Nanobody variants against a bacterial DUF1579 protein

The target was a bacterial DUF1579 domain-containing protein: MKGRHDFAFQTGEWQVRHRKLVRRLAGCRRWYEFGGTCRGWEVLGGAGNVDDHWLDDPGGAYAAATVRRADPATGLWTIWWMDQRFPGLAAPLEGRFEKGIGTFFGVDELEGQPIVMRFIWSRICANSARWEQAFSADGGTSWETNWVMDFARA

The starting nanobody, numbered sequentially along its chain, was: ELQLVESGGGLVQAGGSLTVSCAASGRNFSSYTLGWSRQAPGKERELVAGIFPGGYTGYADSVKGRFTISRDNAKNTLYLQMNSLKPEDTAMYYCAAAKLSPHGTMFGIKWDYWGQGTQVTVSG

All structures and binding changes described here came from computation, and none was measured.

The first trial made the mutation K110P in the nanobody's CDR3, where the lysine lightly brushed target R23 and E111. Predicted affinity decreased sharply, and the starting design remained the baseline. The variant could not be placed reliably on the target. Since the lysine made so little contact, the likelier problem was proline itself, which restricts the backbone and lacks an amide hydrogen.

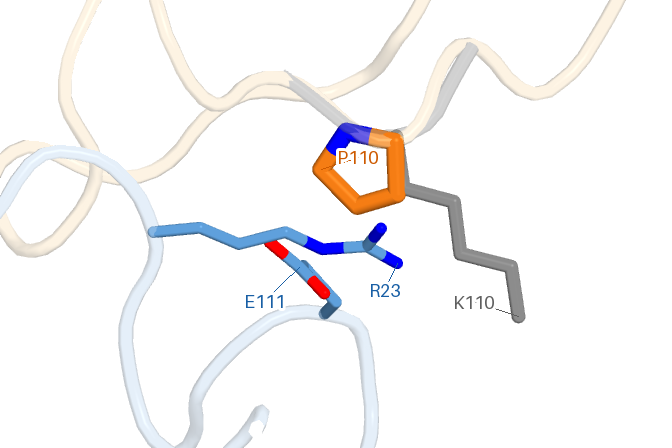
K110P is shown near target R23 and E111, with the old side chain gray, the new one orange and target residues blue. Here and below, any dashes link polar atoms that lie close in one sampled model; the text follows the consensus of the predictions, so the two can differ.

The second trial made L100A in CDR3, replacing a leucine that only grazed target F86. Predicted binding was improved, and this variant became the baseline. The alanine packed against F86, perhaps because a smaller side chain let the loop settle closer to the aromatic ring.

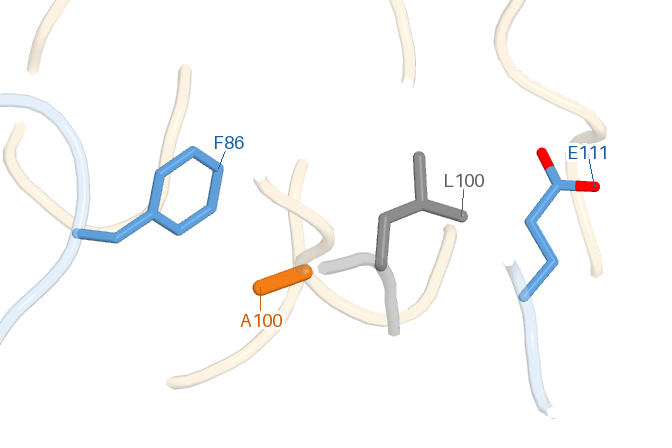
L100A is shown with target F86 and E111.

The third trial made T105R in CDR3. The threonine hydrogen-bonded to the backbone of target V22 and rested against target Y32. The calculation strongly disfavored the mutation, and it was dropped. No dependable binding geometry emerged. Arginine was probably too long to reproduce a close contact made by a short hydroxyl-bearing side chain.

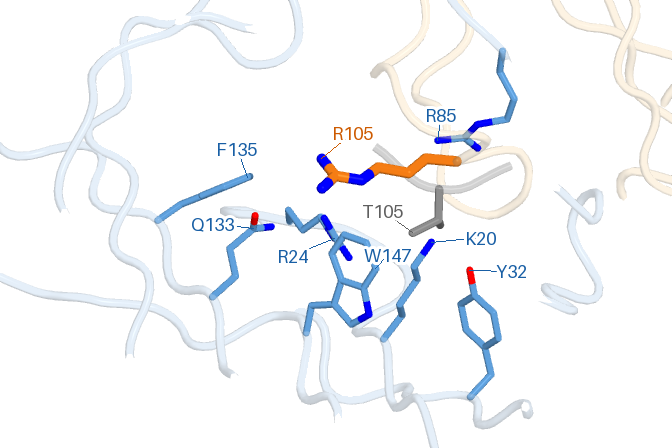
T105R is laid onto the earlier design's pose, among target K20, R24, Y32, R85, Q133, F135 and W147.

The fourth trial, F107W, enlarged a CDR3 ring that lay against target P58 and G59. Predicted binding was essentially unchanged, so the baseline kept phenylalanine. Tryptophan preserved both contacts and also reached target Y32. The site appeared to accept either ring, with no evident reward for the extra contact.

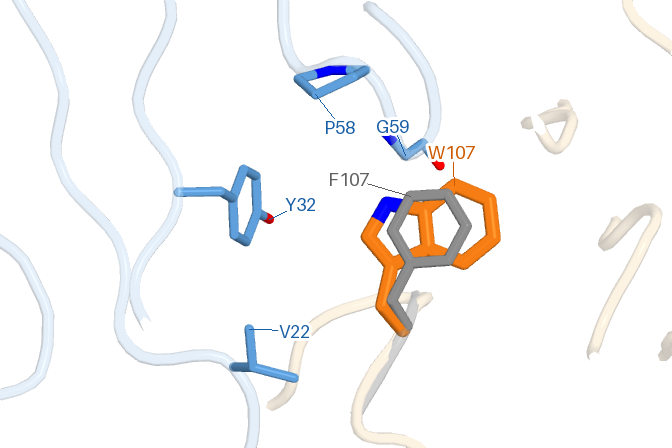
F107W is shown with target V22, Y32, P58 and G59.

The fifth trial combined G108E and I109K in CDR3. In the baseline, the glycine made marginal contact with target V22, R23 and E111, and the isoleucine with E111 alone. Predicted affinity decreased greatly, and neither mutation was kept. The complex was too uncertain to interpret. The new charges might have paired with target R23 and E111, but nearby opposite charges do not guarantee a salt bridge. Losing glycine may have strained the loop, although either mutation could have been responsible.

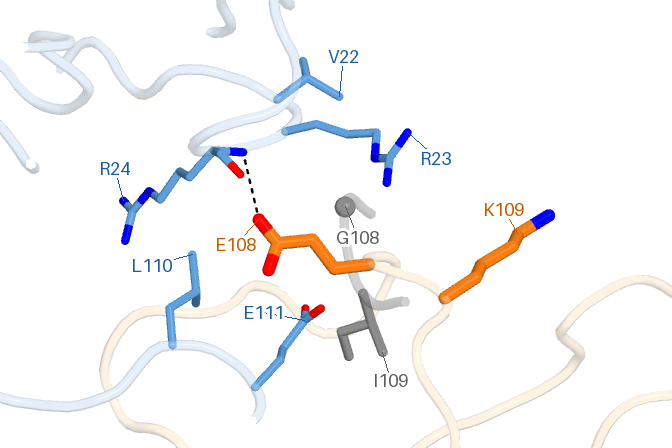
G108E and I109K are shown with target V22, R23, R24, L110 and E111.

The sixth trial made K110T, at a position whose backbone now hydrogen-bonded to target E111. Predicted binding stayed about the same, and lysine was retained. Threonine kept the backbone bond and added another hydrogen bond to E111. Taken with K110P, this suggested that a suitable backbone mattered more here than a positive charge.

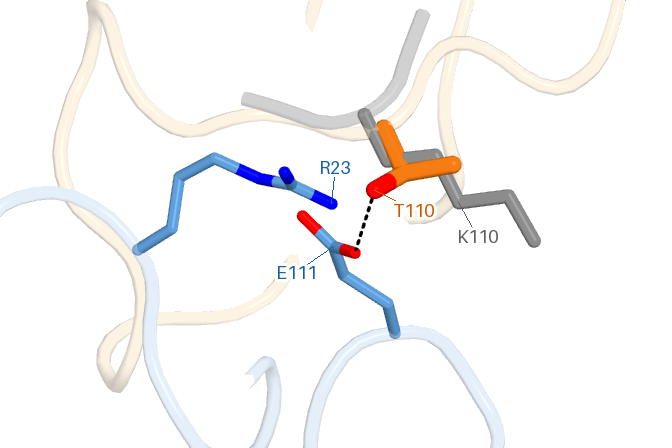
K110T is shown with target R23 and E111.

The seventh trial paired P102D with G108S in CDR3. The proline sat against target F86, while the glycine skimmed target V22, R23 and E111. The pair was heavily disfavored by the calculation and was discarded. There was no trustworthy pose to inspect. A charged aspartate would plausibly be a poor substitute for proline beside an aromatic ring, but its effect could not be separated from the loss of glycine.

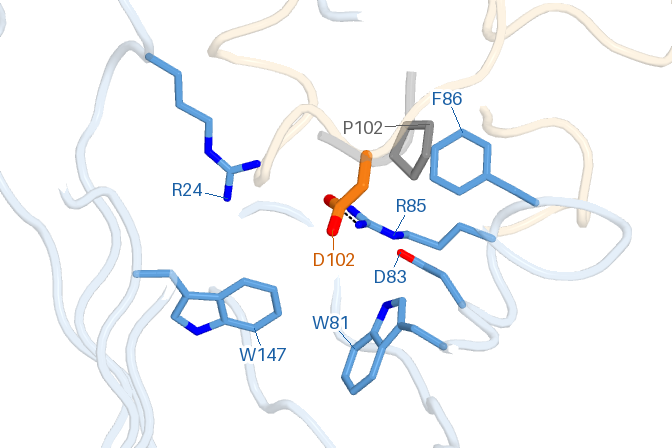
P102D is shown with target R24, W81, D83, R85, F86 and W147.

The eighth trial made F52Y in CDR2, where phenylalanine packed against target R85 and F86. Predicted affinity increased, and the mutation joined L100A in the baseline. Tyrosine kept the packing and added a hydrogen bond to R85, although nanobody P53 lost its packing with F86. The hydroxyl may have helped in this particular background, by supplying a polar partner without giving up the ring.

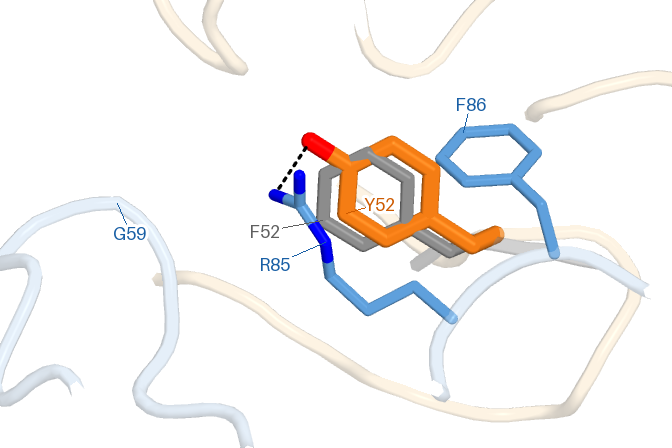
F52Y is shown with target G59, R85 and F86.

The ninth trial made S101H in CDR3, replacing a serine in faint contact with target F86 and L110. Predicted binding was greatly reduced, so serine stayed. The histidine nevertheless hydrogen-bonded to target D108 and packed against L110. These contacts did not explain the loss, though fitting a larger residue into the loop may have carried a cost.

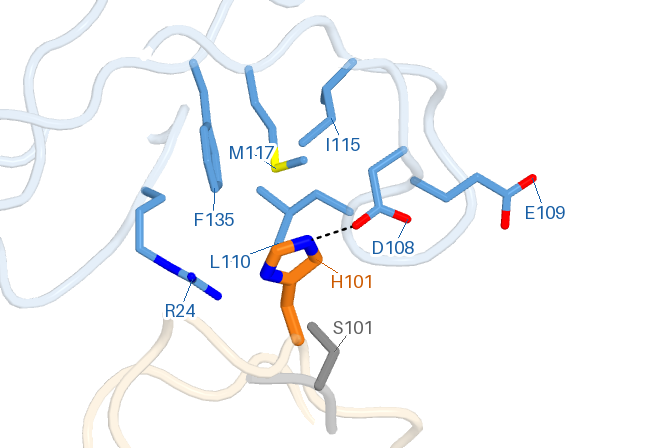
S101H is shown with target R24, D108, E109, L110, I115, M117 and F135.

The tenth trial combined G54Q in CDR2 with G104K in CDR3. G54 just reached target R85, and G104 just reached target R24 and L110. A large decrease in predicted affinity left the baseline as it was. The variant had no reliable placement. Glutamine may have disturbed a turn that needed glycine, or lysine may have been repelled by nearby target arginines.

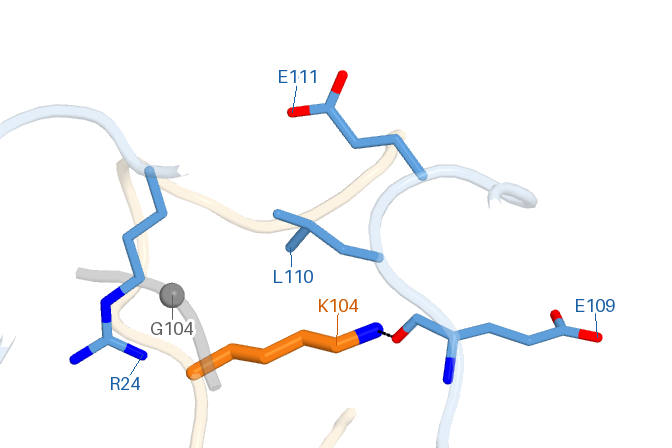
G104K is shown with target R24, E109, L110 and E111.

The eleventh trial made G54D and I109D. The glycine lightly touched target R85, and the isoleucine target R23 and E111. The calculation strongly disfavored the pair, and neither was carried forward. The bound arrangement was again uncertain. Both positions had now appeared in two disfavored pairs, which cast suspicion on replacing either residue without isolating a cause.

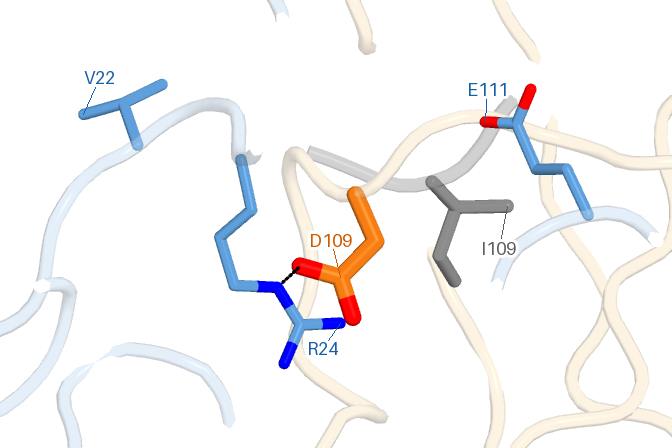
I109D is shown with target V22, R24 and E111.

The twelfth trial combined Y56V in CDR2 with G104E in CDR3. The tyrosine hydrogen-bonded to target Q84 and packed against Q84 and R85, while the glycine grazed target R24 and L110. Predicted binding was greatly improved, and both mutations entered the baseline.

Valine gave up the hydrogen bond but packed against target G60 and Y62 as well as Q84 and R85. The glutamate lay against target L110 and made a backbone hydrogen bond to R85, despite sitting near the like charge of target E111. Elsewhere in the nanobody, P53 regained its packing with target F86, and the backbones of G54 and P102 hydrogen-bonded to target R85. Both loops seemed to fit more closely around that arginine, but neither mutation could be credited alone.

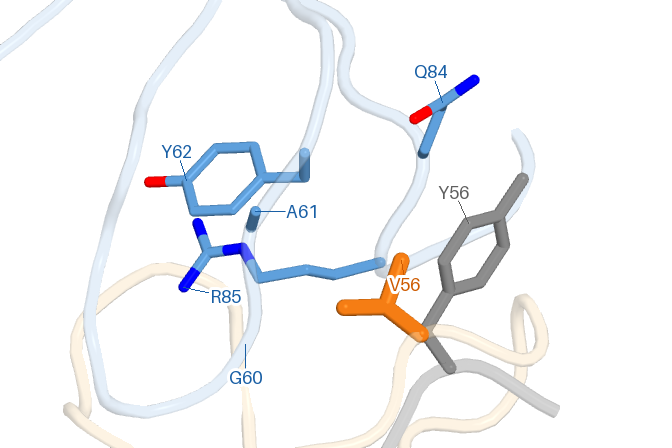
Y56V is shown with target G60, A61, Y62, Q84 and R85.

The thirteenth trial, Y52F, restored the original CDR2 residue. In this baseline the tyrosine packed against target R85 and F86 without its earlier hydrogen bond. Predicted binding was practically unchanged, and tyrosine stayed. Phenylalanine made the same contacts, suggesting that the ring was the lasting contribution and that the hydroxyl's value depended on its surroundings.

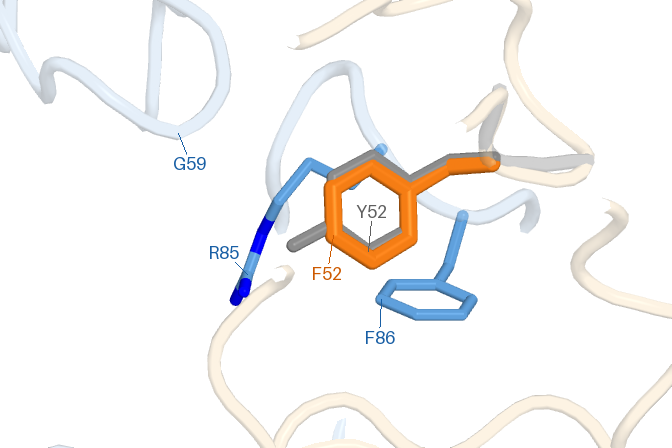
Y52F is shown with target G59, R85 and F86.

The fourteenth trial made E104D, shortening the residue that lay against target L110 and bonded through its backbone to target R85. Predicted affinity hardly moved, so glutamate was retained. Aspartate lost the L110 packing but kept the backbone bond and remained near target E111. That packing was therefore probably dispensable.

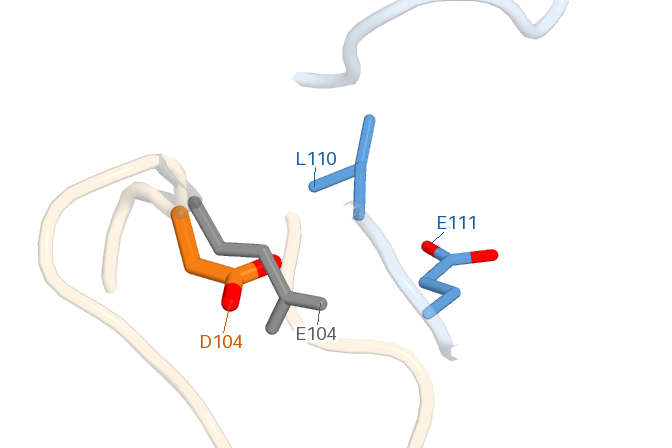
E104D is shown with target L110 and E111.

The fifteenth trial made G58D in CDR2, where the glycine had only slight contact with target G59 and G60. Predicted binding was sharply reduced, and the mutation was rejected. Aspartate packed against target G59, and nanobody F107 gained contacts with target Y32 and P58. However, nanobody E104 lost its backbone bond to target R85, and nanobody T105 its packing with target V22. The added side chain may have shifted the interface enough to unsettle CDR3.

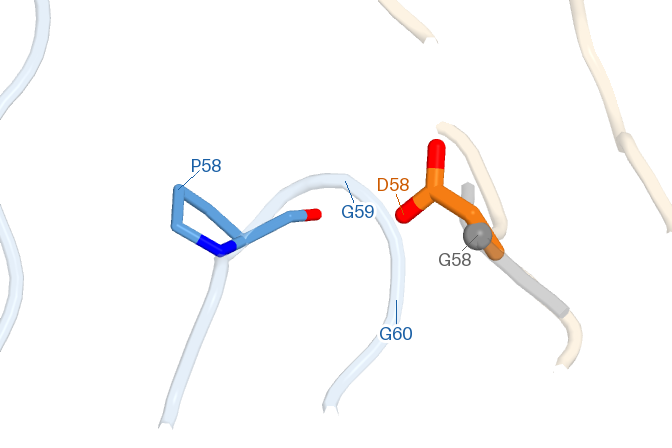
G58D is shown with target P58, G59 and G60.

The best design carried F52Y, Y56V, L100A and G104E. Its interface was modelled with confidence, and its predicted binding was greatly improved over the start. Its sequence was: ELQLVESGGGLVQAGGSLTVSCAASGRNFSSYTLGWSRQAPGKERELVAGIYPGGVTGYADSVKGRFTISRDNAKNTLYLQMNSLKPEDTAMYYCAAAKASPHETMFGIKWDYWGQGTQVTVSG

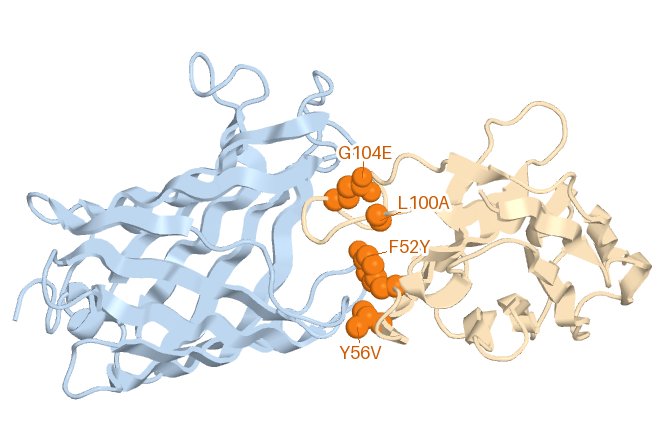
The final complex is shown with the target pale blue, the nanobody pale orange and the side chains that differ from the start as orange spheres.

Overall, the predictions favored a binder that gathered both loops around target R85 and F86. In CDR2, this meant an aromatic ring at 52, proline at 53, glycine at 54 and a compact valine at 56, the last tested only together with G104E. In CDR3, it meant small residues at 100 and 101, proline at 102, and either acidic residue at 104, with the backbone bonding to target R85. Nanobody H103, never varied, hydrogen-bonded to target R24 and D108 and packed against target M117 and F135. A short polar threonine at 105 suited target V22 and Y32, while nanobody M106 and an aromatic residue at 107 covered target G59.

The calculation disfavored aspartate at nanobody position 58, histidine at 101, arginine at 105 and proline at 110, along with every pair that replaced nanobody G54, P102, G108 or I109. Extra contacts alone were a poor guide to predicted affinity, and the favored design held a close fit supported by several backbone hydrogen bonds.